# Chemistry at the Interface of a Helical Minibinder and an N-Acetyltransferase

## The chemical problem of the site

The target was an N-acetyltransferase from *Nocardioides*, and the binder was a small helical protein of 84 residues. The targeted surface is mixed. Its strands carry arginines close to acidic side chains, beside a stretch of small nonpolar residues, and a helix adds an aromatic ring. A binder must therefore match charge in some places and bury greasy surface in others. The structures and binding outcomes described here were all computed; none was measured in a laboratory.

Target sequence: MSEQVDVELDEARQRFVVTVDGVRAGYAGYELDGAVATLAVTVVDPAFGGRGLATRLADAAFEHARTSGWSVVPACSFMAAHVDKHPELADLVAR

Starting design: STKEILRRYFPKPSERDLEIIAELFEELISRKSKSEFFKRLDEMKKKYRHLRAVIYDFEEYLNGEGEFNPEFKKILSEIKKLKQ

In the starting model, the binder's first helix and the loop after it covered the target's Val43, Pro46 and Phe78. Its fourth helix faced the target's Arg15, Glu31 and Asp33, and its last loop and fifth helix lay against Arg13 and Arg24.

## The arginine cluster and the first helix

Trial 1 placed alanine at Val54, glutamine at Glu60 and glutamate at Asn69. Predicted binding was essentially unchanged, and the starting design remained the parent. Val54, on the fourth helix, had packed against the target's Val41, and alanine still did. Glu60, on the same helix, had formed salt bridges with the target's Arg13 and Arg15, whereas glutamine kept no steady contact. Asn69, in the last loop, had packed on the target's Tyr27; glutamate kept that contact and added salt bridges to Arg15 and Arg24. The charge gained at 69 may have offset the charge lost at 60.

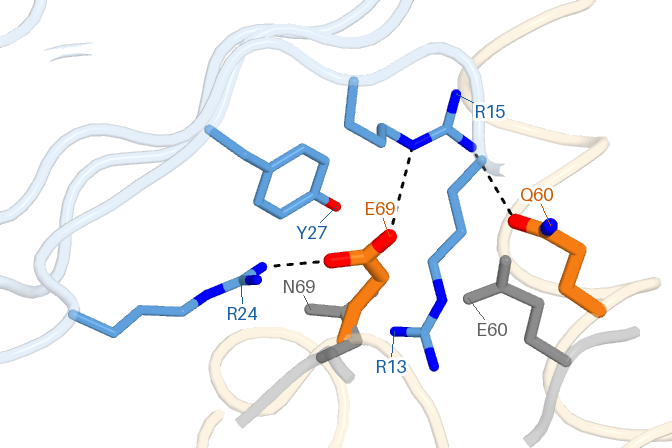
Glutamate in place of Asn69 and glutamine in place of Glu60, with the target's Arg13, Arg15, Arg24 and Tyr27; old side chains are gray, new ones orange and target residues blue. Here and below, any dashes link polar atoms that lie close in one sampled model; the text counts only contacts that most of the models share.

Trial 2 combined phenylalanine in place of Tyr9, glutamate in place of Asp17 and tyrosine in place of Val54. The variant ranked far lower, so the parent stood. Tyr9, on the first helix, had packed on the target's Val43, Asp45 and Pro46, while its backbone hydrogen-bonded to that of Val44. Asp17, on the second helix, had no steady contact, and Val54 had packed on the target's Val41. The variant could not be placed reliably on the target, so its contacts cannot be read and no single substitution can be blamed.

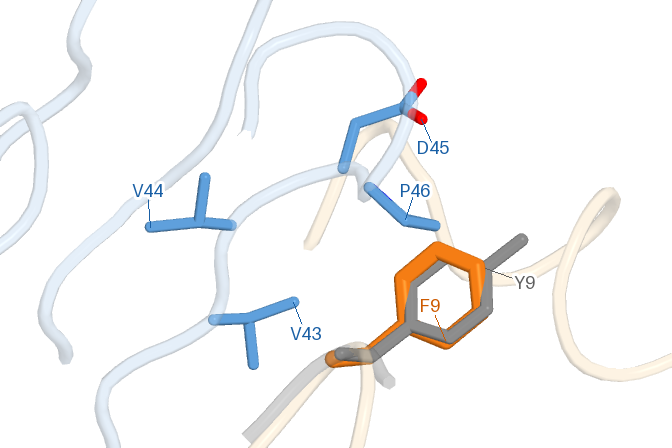
Phenylalanine in place of Tyr9, laid onto the earlier design's pose, with the target's Val43, Val44, Asp45 and Pro46.

Trial 3 introduced glutamate in place of both Arg8 and Arg49, and asparagine in place of Phe68. It was predicted to bind worse, and the parent was kept. Arg8, on the first helix, had packed on the target's Pro46. Arg49, on the fourth, had formed a salt bridge with the target's Asp33. Phe68, in the last loop, had packed on Arg13 and used its backbone to hydrogen-bond to Arg24. No dependable new pose emerged, but a glutamate facing Asp33 would set like charges against each other, a likely part of the loss.

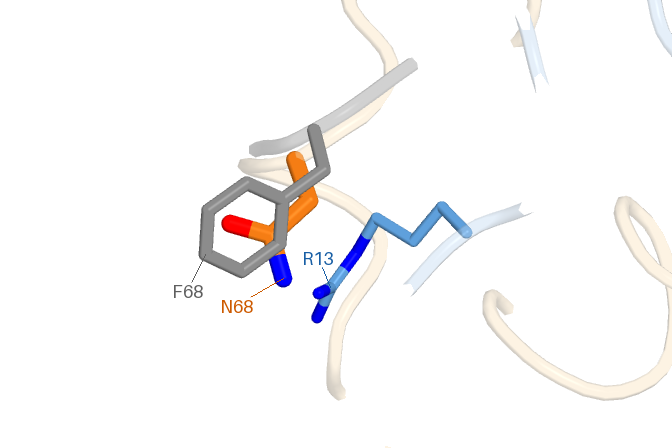
Asparagine in place of Phe68, laid onto the earlier design's pose, with the target's Arg13.

Trial 4 substituted glutamate for Pro11, valine for Asp57 and glutamine for Glu60. The calculation strongly disfavored the set, and the parent did not change. Pro11, in the loop after the first helix, had packed on the target's Thr42, Ala54 and Phe78. Asp57, on the fourth helix, had paired with the target's Arg15 and hydrogen-bonded to Tyr27, next to the salt bridges of Glu60. The variant's pose was too uncertain to interpret, though removing two acids that faced arginines probably contributed.

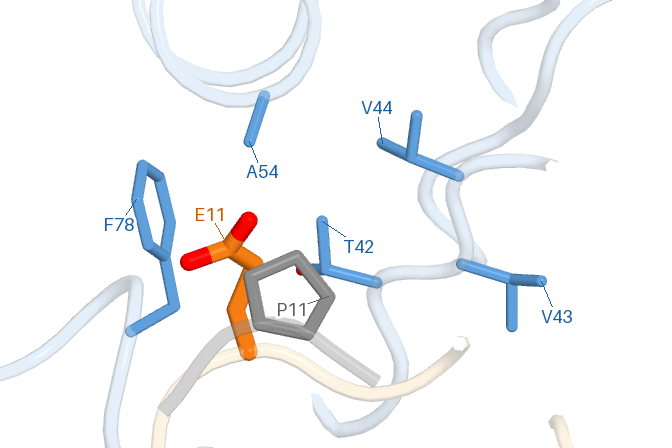
Glutamate in place of Pro11, laid onto the earlier design's pose, with the target's Thr42, Val43, Val44, Ala54 and Phe78.

Trial 5 made one substitution, leucine in place of Tyr9. Predicted binding was greatly reduced, and the parent was retained. With nothing else altered, the drop belongs to this position. Leucine is nonpolar but has no aromatic ring, which suggests that a ring matters beside the target's Val43, Asp45 and Pro46. The contacts of leucine itself could not be assigned with confidence.

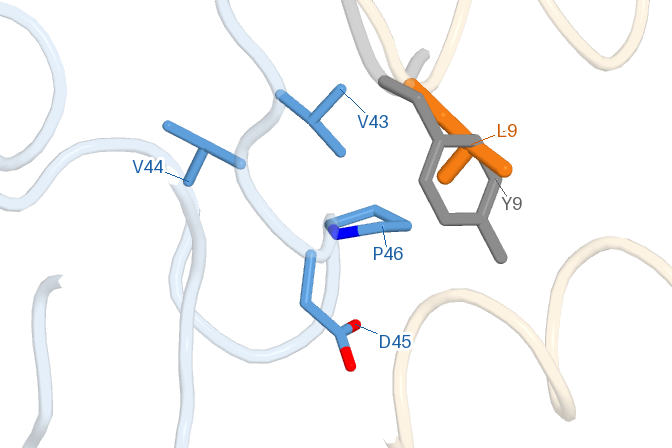
Leucine in place of Tyr9, with the target's Val43, Val44, Asp45 and Pro46.

## The last loop, the fourth helix and the serine contact

Trial 6 also made a single substitution, aspartate in place of Glu65 in the last loop. It ranked far higher and became the new parent. Glu65 had formed a salt bridge with the target's Arg13; the shorter aspartate kept the charge but made no steady contact. Elsewhere, the binder's Tyr56 gained packing and a hydrogen bond to the target's Glu31, and the backbone hydrogen bond of Phe68 moved from Arg24 to Arg15. These shifts do not clearly explain so large a gain.

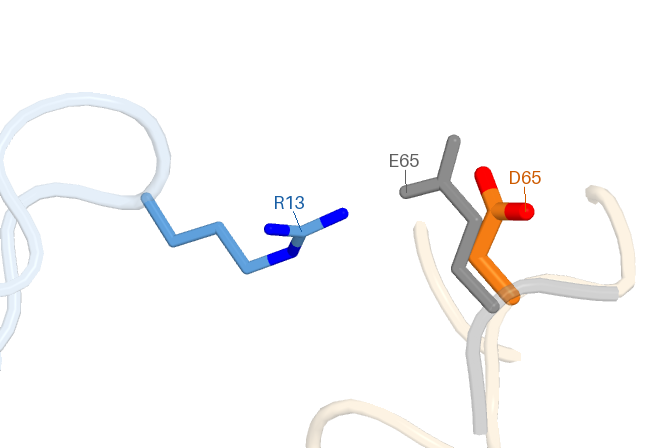
Aspartate in place of Glu65, with the target's Arg13.

Trial 7 brought in arginine for Lys12, asparagine for Arg52 and leucine for Ala53. The variant was predicted to bind much worse, leaving the parent as it was. Lys12, in the loop after the first helix, had packed on the target's Phe78 with the like-charged Lys85 nearby; arginine kept Phe78 and added Ala81. On the fourth helix, Arg52 had formed a salt bridge with the target's Glu31, which asparagine scarcely reached. Ala53 had packed on Tyr30, and leucine spread to Gly29 and Val41 as well. The extra packing did not rescue the variant, and the lost charge pair with Glu31 may be one reason.

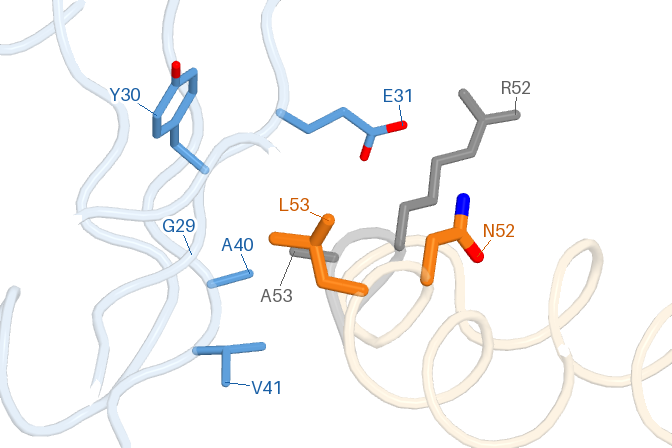
Leucine in place of Ala53 and asparagine in place of Arg52, with the target's Gly29, Tyr30, Glu31, Ala40 and Val41.

Trial 8 tested threonine in place of Ser14, alone. The calculation disfavored it heavily, and the parent held. Ser14, in the loop before the second helix, had hydrogen-bonded through its backbone to the target's Ser77. Threonine has the same backbone and a hydroxyl group, so its added methyl may have been too bulky here. The predicted pose was too unsure to confirm this.

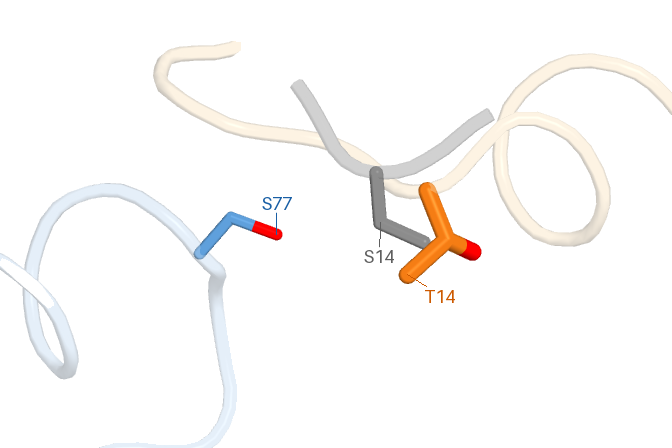
Threonine in place of Ser14, laid onto the earlier design's pose, with the target's Ser77.

Trial 9 put isoleucine in place of Phe10, isoleucine in place of Leu51 and histidine in place of Glu71. The variant ranked lower, and the parent was not replaced. Phe10, just after the first helix, had packed on the target's Val43, where isoleucine made only light contact. Leu51, on the fourth helix, lost a slight touch on Ala40. Glu71, on the fifth, had formed a salt bridge with the target's Arg24 and a side-chain hydrogen bond to the backbone of Gly26. Histidine kept packing on Tyr27 and added Asp45, but lost both polar links. Losing the acid opposite Arg24 plausibly hurt.

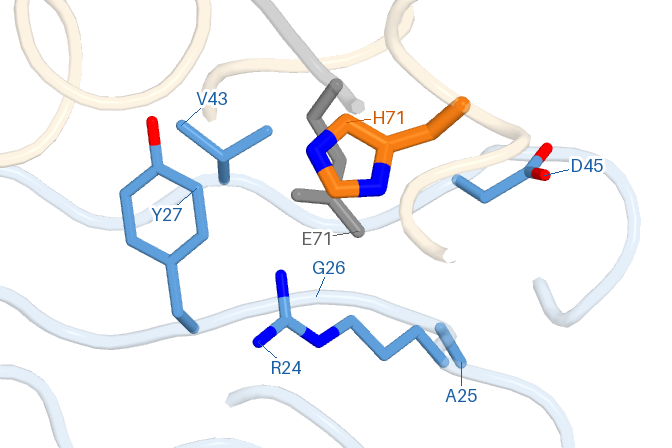
Histidine in place of Glu71, with the target's Arg24, Ala25, Gly26, Tyr27, Val43 and Asp45.

Trial 10 changed three neighbors on the fourth helix: alanine for Leu51, tyrosine for Arg52 and glutamine for Ala53. Predicted binding fell sharply, and the parent stayed in place. Leu51 had lightly touched the target's Ala40, Arg52 had paired with Glu31, and Ala53 had packed on Tyr30. Tyrosine cannot supply arginine's positive charge to Glu31, a probable cost, but the variant had no trustworthy pose and the three effects remain entangled.

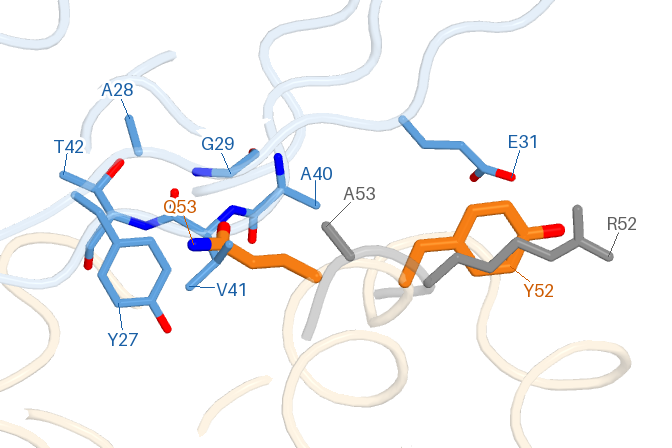
Glutamine in place of Ala53 and tyrosine in place of Arg52, laid onto the earlier design's pose, with the target's Tyr27, Ala28, Gly29, Glu31, Ala40, Val41 and Thr42.

## The first helix and the loop that follows it

Trial 11 set phenylalanine in place of Tyr9, asparagine in place of Lys12 and glutamate in place of Asp65, restoring the original residue there. Predicted binding improved, and this variant became the parent. Phe9 kept the packing on the target's Val43, Asp45 and Pro46 and the backbone hydrogen bond to Val44, so the tyrosine hydroxyl appears dispensable. Asn12 still packed on Phe78, without lysine's positive charge near Lys85. Glu65, like the aspartate before it, made no steady contact. The gain belongs to the set.

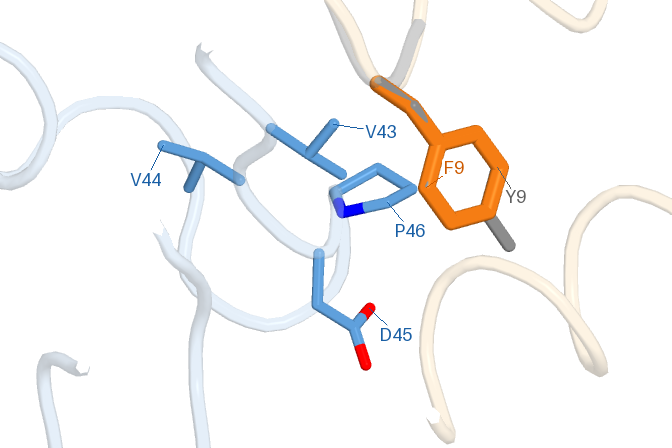
Phenylalanine in place of Tyr9, with the target's Val43, Val44, Asp45 and Pro46.

Trial 12 exchanged Phe9 for leucine, Asp17 for glutamate and Asp57 for threonine. The variant was ranked far below the parent, which was kept. Phe9 had held the same contacts as Tyr9 before it. Asp17 had only grazed the target's Ala75, while Asp57 had paired with Arg15 and hydrogen-bonded to Tyr27. Threonine carries no charge to answer Arg15, a likely contributor, although the uncertain pose prevents any division of the loss.

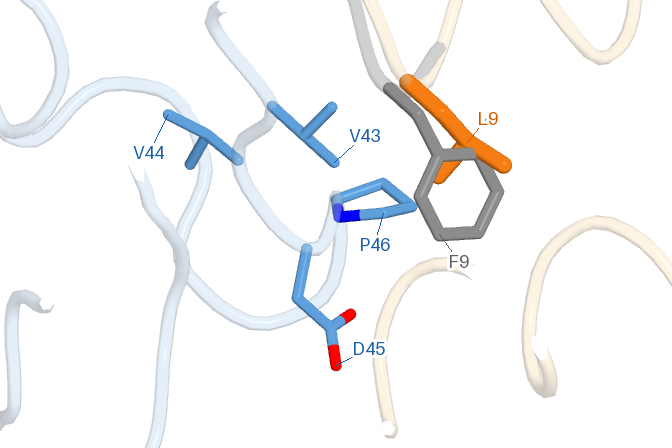
Leucine in place of Phe9, laid onto the earlier design's pose, with the target's Val43, Val44, Asp45 and Pro46.

Trial 13 joined valine in place of Lys32, aspartate in place of Ala53 and glutamine in place of Glu60. It was predicted to bind far worse, and the parent remained. Lys32, in a loop, had no steady contact. Ala53 had packed on the target's Tyr30, and Glu60 had formed salt bridges with Arg13 and Arg15 that neutral glutamine cannot reproduce. That may explain part of the loss, but the variant's own contacts were not resolved.

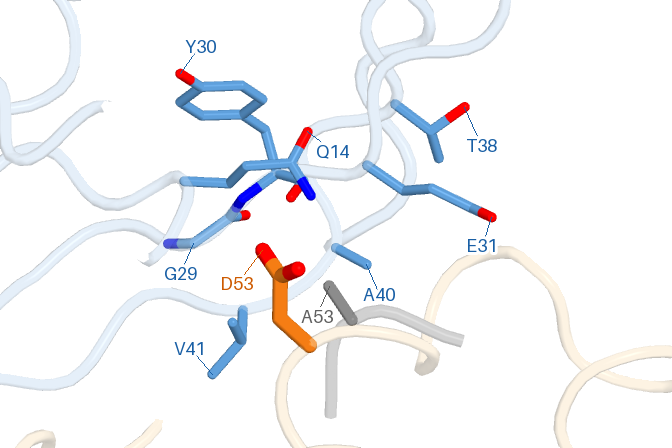
Aspartate in place of Ala53, laid onto the earlier design's pose, with the target's Gln14, Gly29, Tyr30, Glu31, Thr38, Ala40 and Val41.

Trial 14 used tyrosine in place of Arg8, tryptophan in place of Asn12 and leucine in place of Pro13. The calculation placed it far behind the parent, which was unchanged. Arg8 had packed on the target's Pro46, Asn12 on Phe78, and Pro13 had lightly touched Ser77. Three larger or reshaped nonpolar and aromatic groups in one short segment may have been hard to fit, but no reliable pose shows which one failed.

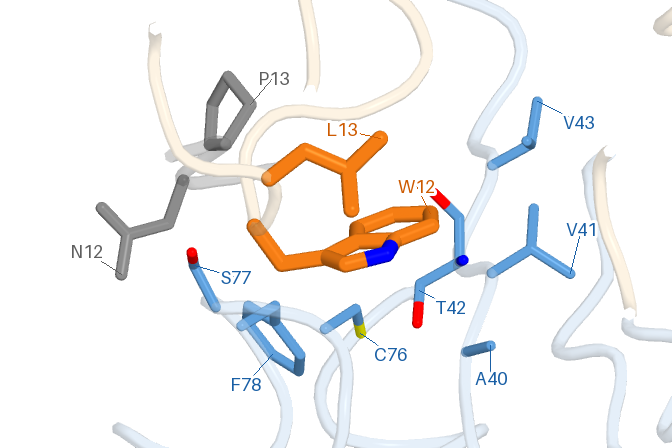
Tryptophan in place of Asn12 and leucine in place of Pro13, laid onto the earlier design's pose, with the target's Ala40, Val41, Thr42, Val43, Cys76, Ser77 and Phe78.

## The nonpolar strands and the fifth helix

Trial 15 installed tyrosine in place of Phe10, tyrosine in place of His50 and methionine in place of Val54. The variant ranked higher and became the parent. Tyr10 kept the packing on the target's Val43. On the fourth helix, His50 had only brushed Thr38, Ala40 and Ala75, whereas Tyr50 packed on Ala75. Met54 touched Ala40 and Val41 lightly, where valine had packed on Val41. Tyr56 lost its hydrogen bond to Glu31. The firmer contact at 50 may have helped, but the substitutions were not separated.

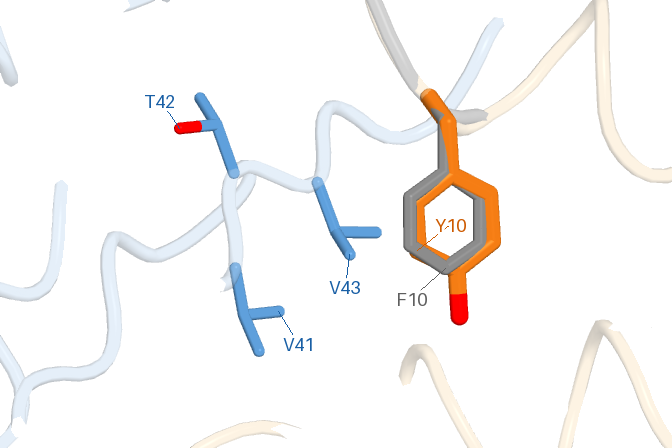
Tyrosine in place of Phe10, with the target's Val41, Thr42 and Val43.

Trial 16 placed leucine at Ile21, histidine at Tyr50 and tyrosine at Glu71. Predicted binding was severely reduced, and the parent was retained. Position 21, on the second helix, had no steady contact before or after. His50 packed on the target's Ala40 instead of Ala75. Tyr71 packed on Ala25, Tyr27, Val43 and Asp45, but gave up the salt bridge to Arg24 and the hydrogen bond to the backbone of Gly26. Phe9 also lost Val43, and Ser14 lost its backbone link to Ser77. An aromatic ring evidently could not replace the acid's charge, which probably mattered.

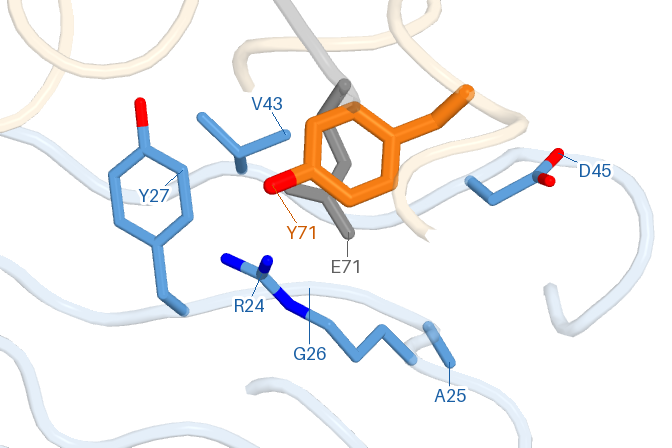
Tyrosine in place of Glu71, with the target's Arg24, Ala25, Gly26, Tyr27, Val43 and Asp45.

## What this target wants from a binder

The best-ranked design was the variant from Trial 15, predicted to bind far better than the starting design. It differs from the start by Phe9, Tyr10, Asn12, Tyr50 and Met54.

Final design: STKEILRRFYPNPSERDLEIIAELFEELISRKSKSEFFKRLDEMKKKYRYLRAMIYDFEEYLNGEGEFNPEFKKILSEIKKLKQ

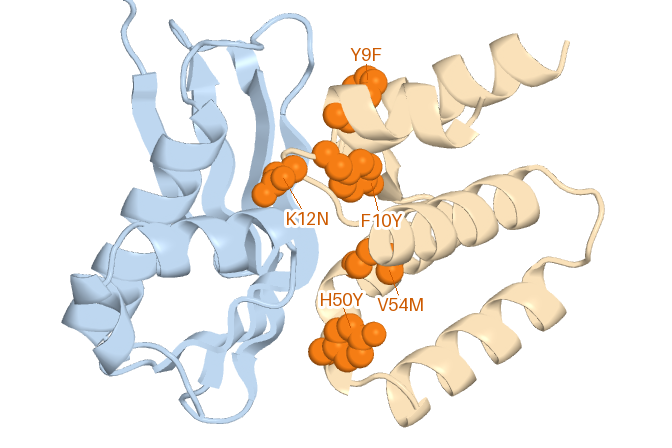
The whole final complex, with the target in pale blue, the binder in pale orange and the side chains that differ from the start as orange spheres.

The predictions favor an aromatic side chain at position 9, against the target's Val43, Asp45 and Pro46. Phenylalanine served there in an improved set, and leucine alone was costly. At position 10, aromatic residues accompanied the better rankings. Serine should stay at 14, since even threonine was strongly disfavored on its own.

Acids suit the positions facing the target's arginines: Asp57 opposite Arg15, Glu60 opposite Arg13 and Arg15, and Glu71 opposite Arg24. Every replacement at 57 or 71 fell in a losing set. Glutamine at 60 was tolerated once, alongside a new glutamate at 69. Position 65 accepts either acid, but its preference is unsettled. Arginines at 49 and 52 suit the target's Asp33 and Glu31, though their replacements were never tested alone.

Position 12 seems better without a positive charge, yet tryptophan there came with a heavy loss. Position 53 is best left as alanine, because leucine, glutamine and aspartate all appeared in failing sets. Position 54 accepted alanine or methionine. The main things to avoid are trading a paired charge for extra packing, and losing the aromatic ring at position 9.